User: Which surface does this nanobody cover on its target, a DUF4176 domain-containing protein from Coriobacteriales?

Target: MITNLDWLPVGSVVGLEGGERPVMIAGVMVTDGETSQLWDYLGYPYPEGRQQAGDFFFNKPQINEIYHVGFMNSTACAFQAYVEDKTPEFEEDKAKHKGAK

Starting nanobody: QVQLQESGGGLVQAGGSLRLSCVASGRSISNYAVVWFRQAPGKERKFVAAIYGRRTLYAESVKGRFTISRDNAKNTVHLQMNSLKPEDTAVYYCHSLLYRDGDSYWGKGTQVTVSS

Co-folded model of the target and the binder:
């Protein structure tokens, strides 16, 4: 059973706290190039996908609903294993970046 | 290099149980995704179950009947198969993958035959 505390795969569609529209997860363990801040996810508006504006950077606790869990095949499972293995390092890096800002 | 060896297949009556093992040698596969597939004669290979990180994933046709587990100390992944049905008859393959490096390994398969 998967919850908002778990890493969701790319292609998942979620509802965000305070959000008006669903968001499709398009990236995990991402850096916002404008702020250099690290985020759990990059997402785009559902159903339109990426627009000229409207990139959503967000973290797991902001997810209040999971409408769809993305498609998983062998390579996606391998990526999720990698993501889980790298989570402690990623959380340390996030703490350093927050401290800098 | 990783080599994978499946074992535990055989002939069993419907309703019976089997426990498959996939033993890895050469390198630890604790950070790999490990996936069981099965292939019936003349059919495409189908996903059965996966273990990756602390998560598991099951094909709908086997949920509640099959359990995948990992014993990292023995570098082994198991597939416990309960309440077996004739449609579970297939060669079962263990597949392990490490992200990005193209490290992908297949076992030779183990035959499971479920008689009615």
């Amino acid at each position: 059973m998967i919850t908002n505390l778990d890493w969701l795969p790319v292609g998942s569609v979620v509802g965000l706290e305070g959000g008006e529209r669903p968001v499709m997860i398009a990236g995990v363990m991402v850096t916002d190039g404008e702020t250099s801040q690290l985020w759990d996810y990059l997402g785009y508006p559902y159903p339109e996908g990426r627009q000229q504006a409207g990139d959503f950077f967000f973290n797991k606790p902001q997810i209040n609903e999971i409408y769809h869990v993305g498609f998983m095949n062998s390579t996606a499972c391998a990526f999720q294993a990698y993501v889980e293995d790298k989570t402690p390092e990623f959380e340390e890096d996030k703490a350093k970046h927050k401290g800098a800002k | 290099q990783v080599q994978l060896q499946e074992s535990g297949g055989g002939l069993v009556q419907a309703g019976g149980s089997l426990r498959l093992s996939c033993v890895a040698s050469g390198r630890s596969i604790s950070n790999y995704a490990v996936v069981w597939f099965r292939q019936a004669p003349g059919k495409e290979r189908k996903f059965v179950a996966a273990i990756y990180g602390r998560r598991t994933l099951y094909a709908e046709s086997v949920k509640g009947r099959f359990t995948i587990s990992r014993d990292n100390a023995k570098n082994t992944v198991h597939l416990q198969m309960n309440s077996l049905k004739p449609e579970d008859t297939a060669v079962y393959y263990c597949h392990s993958l490490l992200y990005r490096d193209g490290d992908s390994y297949w076992g030779k398969g183990t035959q499971v035959t479920v008689s009615s």

Expert: It covers a helical stretch from target Ser74 to Glu84, along with the loop residue Met72 and a patch near the N-terminus around Asp6. The stretch offers small side chains such as Cys77 and Ala78, aromatic Phe79 and Tyr82, and acidic Glu84. Numbering is sequential along each chain and follows no antibody scheme. All structures and binding effects here are predicted rather than measured.

User: The first step is Y99G, in the binder's CDR3. What happens?

Expert: It is far inferior by the score. Tyr99 lies against target Ala78, Phe79 and Tyr82, and with glycine the complex cannot be modelled reliably. Removing the ring probably costs an important hydrophobic contact and loosens the loop. The start remains the running best.

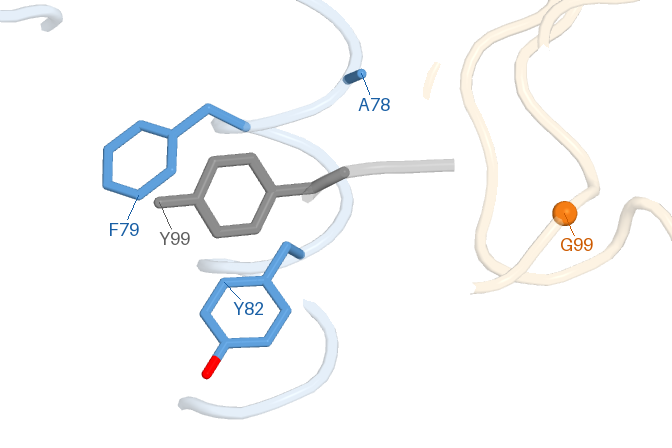
Y99G laid onto the earlier pose near target Ala78, Phe79 and Tyr82, with the old side chain gray, the new one orange and target residues blue. Throughout, dashed lines are the polar contacts of just the one model drawn; some don't hold up in repeat predictions, and the text doesn't count them.

User: What about L57V, in CDR2?

Expert: By the score it is far inferior, so leucine stays. Leu57 only grazes target Met72, yet the valine variant has no dependable placement. That light contact hardly explains the loss, though a shorter, beta-branched residue might support the loop differently.

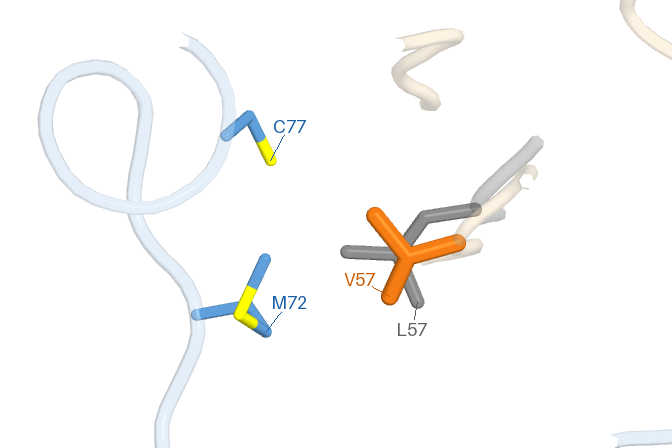
L57V beside target Met72 and Cys77.

User: And Y52F+L97V, in CDR2 and CDR3?

Expert: The pair is superior by the score and becomes the running best. Phe52 keeps the tyrosine's contacts with target Met72, Cys77 and Gln80, so the hydroxyl seems dispensable. Leu97 reaches target Ser74, Thr75 and Ala78, whereas Val97 here meets only Ala78.

Elsewhere, binder His95 gains a hydrogen bond to target Ser74. Binder Arg55 gives up its contact with Ile2 and its salt bridge to Asp6, and bonds to the backbone of Trp7. The nanobody may be settling more comfortably, but neither substitution can be credited alone.

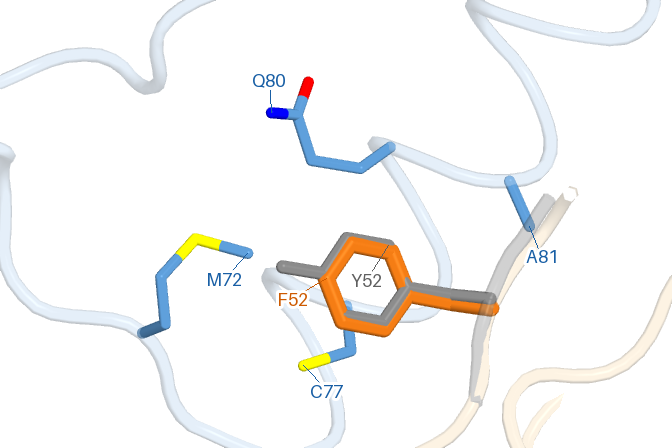
Y52F among target Met72, Cys77, Gln80 and Ala81.

User: How does R55K in CDR2 compare?

Expert: It is far inferior to the running best by the score. Lysine keeps the hydrogen bond to the target's Trp7 backbone, but rests against Asp6 where arginine rests against Glu84. The bond from binder His95 to target Ser74 also disappears. Since the charge is unchanged, arginine's reach and broad guanidinium group may be what matters, and Arg55 is retained.

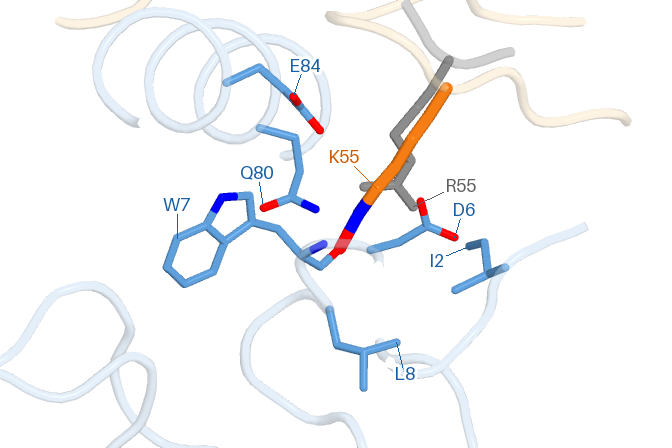
R55K with target Asp6, Trp7, Gln80 and Glu84 among its neighbours.

User: What does R54W do, one position earlier?

Expert: The score rates it far inferior, and it is dropped. Binder Arg54 has a backbone hydrogen bond to target Glu84, which tryptophan preserves while adding contact with the same residue. No lost contact explains the result, but a bulky ring may be a poor neighbour for a carboxylate.

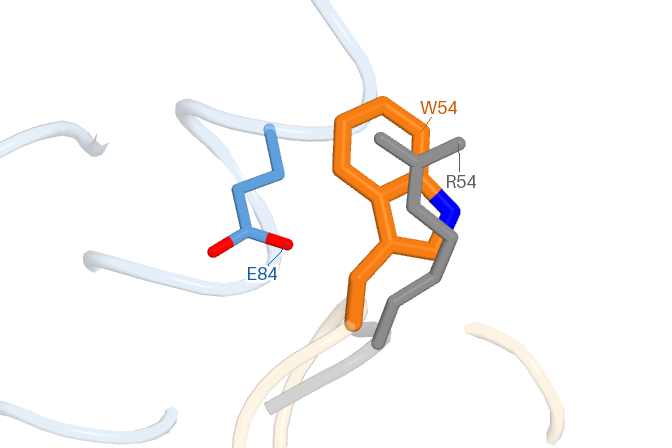
R54W next to target Glu84.

User: What comes of G53N+V97L, in CDR2 and CDR3?

Expert: This combination is far inferior by the score and is not kept. Binder Gly53 lightly brushes target Ala81 and Glu84, and Val97 sits against Ala78, but the variant's binding mode is uncertain. Leucine at 97 is compatible with the starting complex, so suspicion falls more on asparagine, although this step cannot separate them.

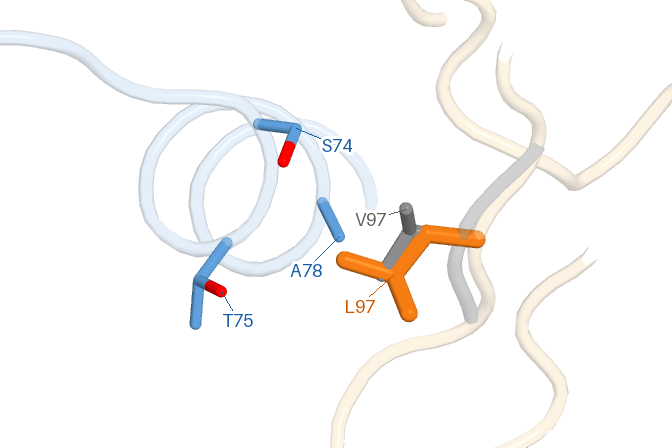
V97L near target Ser74, Thr75 and Ala78.

User: And R54S, in CDR2?

Expert: Serine is superior by the score, giving a new running best. It keeps the backbone hydrogen bond to target Glu84 and adds another through its side chain. A short hydroxyl seems well placed to meet the carboxylate, with less flexibility to give up than arginine. The salt bridge that Arg54 makes in the starting design is already absent before this step.

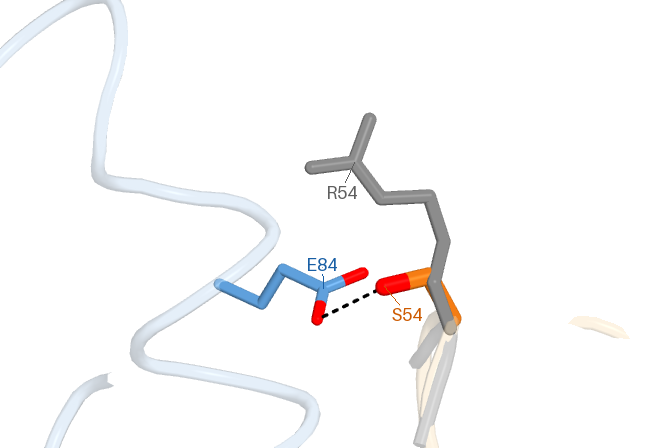
R54S alongside target Glu84.

User: How does F52K fare, in the same loop?

Expert: Far inferior by the score, it leaves the running best unchanged. Phe52 lies against target Met72, Cys77 and Gln80, and with lysine no trustworthy arrangement emerges. A flexible, charged chain is probably a poor replacement for a flat ring on this largely nonpolar patch.

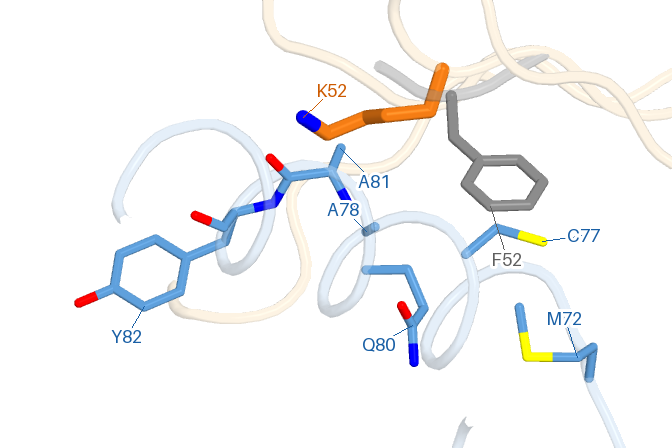
F52K laid onto the earlier pose, near target Met72, Cys77 and Gln80.

User: What about S54D+L98E, in CDR2 and CDR3?

Expert: Together they are far inferior by the score, and both are discarded. Binder Ser54 hydrogen-bonds to target Glu84 and Leu98 skims Ala78, while the variant cannot be placed with confidence. Aspartate would set a negative charge beside Glu84, a plausible source of repulsion, but the glutamate at 98 may contribute too.

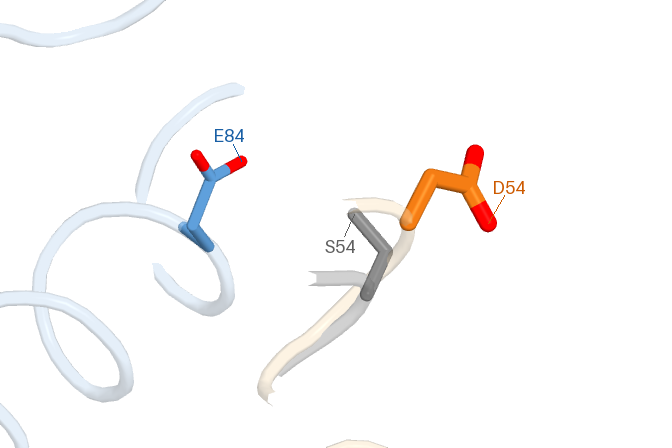
S54D close to target Glu84.

User: And G53K+L98K, in those same loops?

Expert: The result is far inferior by the score, so neither is carried forward. In place of glycine's faint contacts, Lys53 forms a salt bridge with target Asp85, while Lys98 skims Ala78 as leucine does.

The whole nanobody also shifts. Binder Ala33, in CDR1, loses target Cys77 and Ala78, and Val35 moves from Ser74 to Cys77. Framework residues Phe37 and Phe47 now meet target Asn73 and Met72, respectively. The new salt bridge apparently cannot compensate for the disturbed fit along the helix.

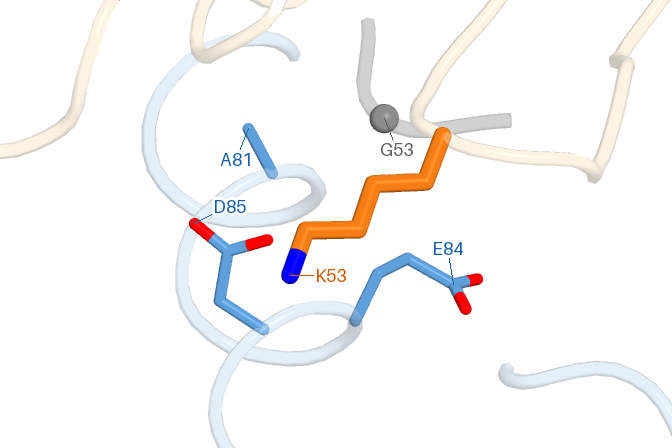
G53K with target Ala81, Glu84 and Asp85.

User: What does G53L do on its own?

Expert: By the score, leucine is far inferior, and glycine stays. The glancing contacts with target Ala81 and Glu84 give way to an unreliable model. All three variants with a side chain at 53 fare badly, and this one isolates the position. There may be little room here, or CDR2 may need a backbone shape that glycine adopts easily.

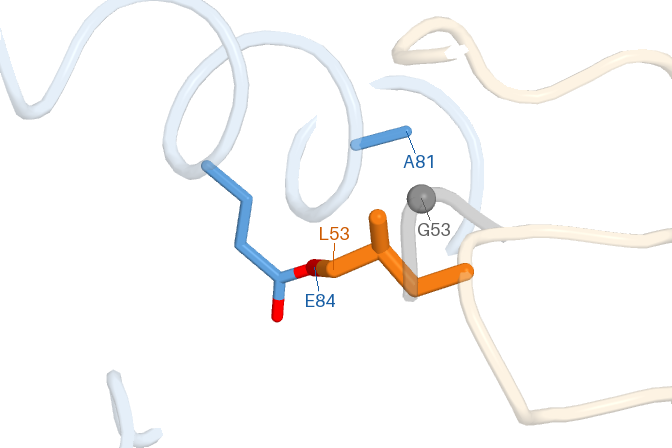
G53L beside target Ala81 and Glu84.

User: How about L98E+Y99K, both in CDR3?

Expert: That pair is far inferior by the score and is set aside. Leu98 has only marginal contact with target Ala78, but Tyr99 covers Ala78, Phe79 and Tyr82. With both replaced by charged residues, the docking becomes uncertain. Loss of the ring would fit the Y99G result, though Glu98 may share the blame.

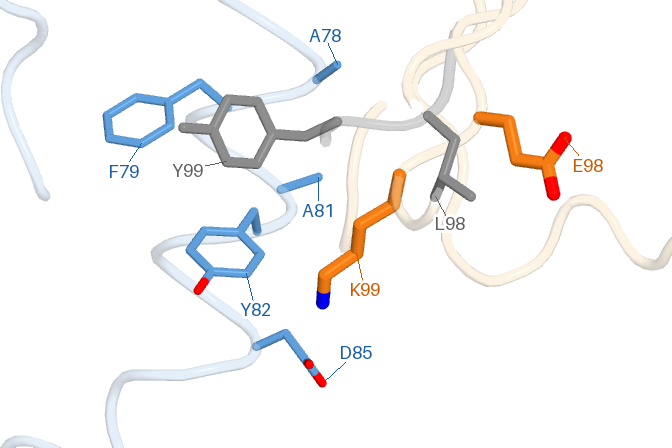
L98E+Y99K laid onto the earlier pose, near target Ala78, Phe79 and Tyr82.

User: What happens with S54F, in CDR2?

Expert: The score marks it far inferior, so Ser54 remains. Phenylalanine keeps the backbone bond to target Glu84 but cannot make serine's side-chain bond. Neighbouring binder Arg55 also loses a hydrogen bond to target Gln80 that the running best has by this stage. As with tryptophan, an aromatic ring seems ill suited to this polar spot.

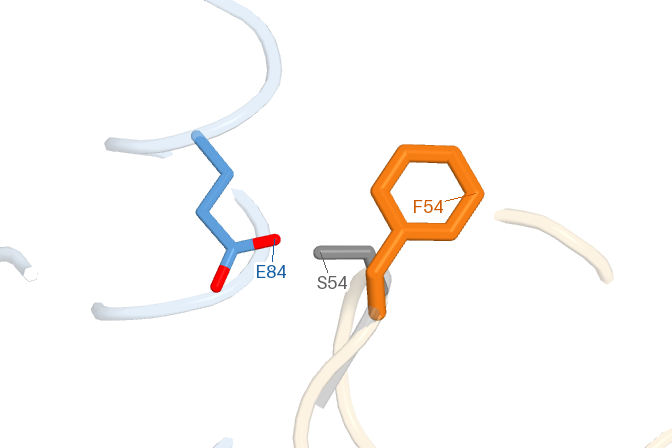
S54F next to target Glu84.

User: And R100E, in CDR3?

Expert: Glutamate is superior by the score and joins the running best. Arg100 makes only slight contact with target Tyr82, whereas Glu100 rests against it, and binder His95 gains close contact with target Ser74. Glu100 also lies near target Asp85, a like charge that would normally be unfavorable. The closer fit may outweigh that repulsion, as charge pairing does not explain the gain.

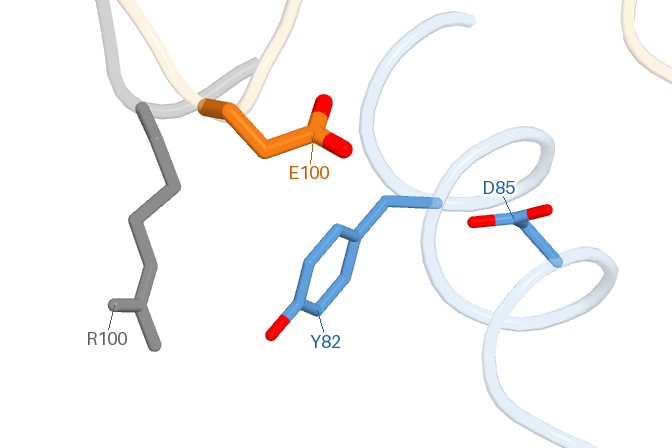
R100E near target Tyr82 and Asp85.

User: What is the outcome of A33Q+F52M, in CDR1 and CDR2?

Expert: It is far inferior by the score, and the running best stands. Binder Ala33 fits against target Cys77 and Ala78, with Phe52 also touching Cys77, but the variant has no dependable position. Glutamine may crowd the helix, and methionine lacks the ring's flat face. Either or both could be responsible.

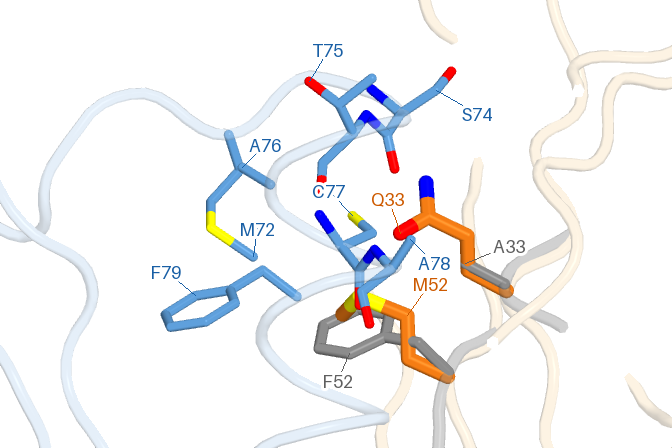
A33Q+F52M laid onto the earlier pose, near target Met72, Cys77 and Ala78.

User: What about F52I, in CDR2?

Expert: Isoleucine is far inferior by the score and is not adopted. Where Phe52 contacts target Met72, Cys77 and Gln80, the variant yields no credible complex. Hydrophobicity alone seems insufficient, since only tyrosine and phenylalanine at this position appear in confidently modelled designs.

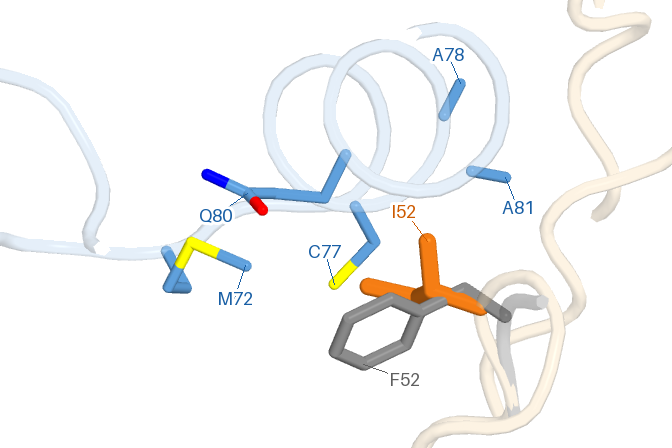
F52I laid onto the earlier pose, near target Met72, Cys77 and Gln80.

User: Which design comes out best overall?

Expert: The one carrying Y52F+R54S+L97V+R100E. It is far superior to the start by the score, and its interface is predicted with confidence.

Final nanobody: QVQLQESGGGLVQAGGSLRLSCVASGRSISNYAVVWFRQAPGKERKFVAAIFGSRTLYAESVKGRFTISRDNAKNTVHLQMNSLKPEDTAVYYCHSVLYEDGDSYWGKGTQVTVSS

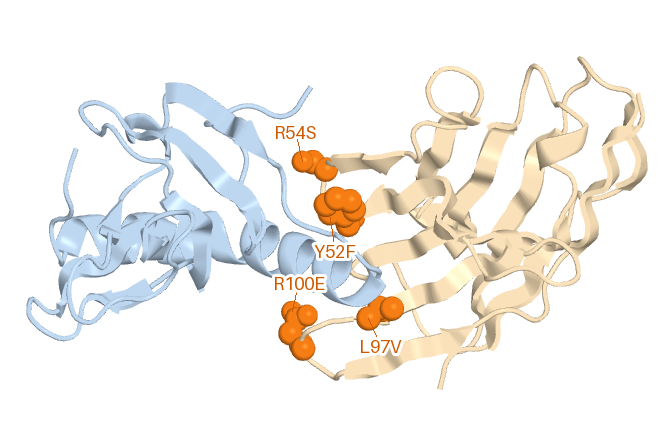
The whole final complex, with the target pale blue, the binder pale orange and the side chains that differ from the start as orange spheres.

User: So what does this target want from a binder?

Expert: The predictions favor a close fit along the helix, flanked by aromatic rings: binder Phe52 against target Met72, Cys77 and Gln80, and Tyr99 against Ala78, Phe79 and Tyr82. Between them, compact Ala33, Val35 and Val97 cover the stretch from target Ser74 to Ala78, although their individual roles are untested. Binder Gly53 is best left without a side chain, and Leu57 is preferred to valine beside Met72.

The favored polar contacts run from binder Ser54 to target Glu84, from Arg55 to Gln80 and the Trp7 backbone, and from His95 to Ser74. At binder position 100, glutamate against Tyr82 is preferred to arginine despite nearby Asp85.

The predictions argue against losing either ring, adding bulk at 53, placing an aromatic at 54 or swapping Arg55 for lysine. Charges at 98 and aspartate at 54 are also suspect, though they appear only in paired substitutions.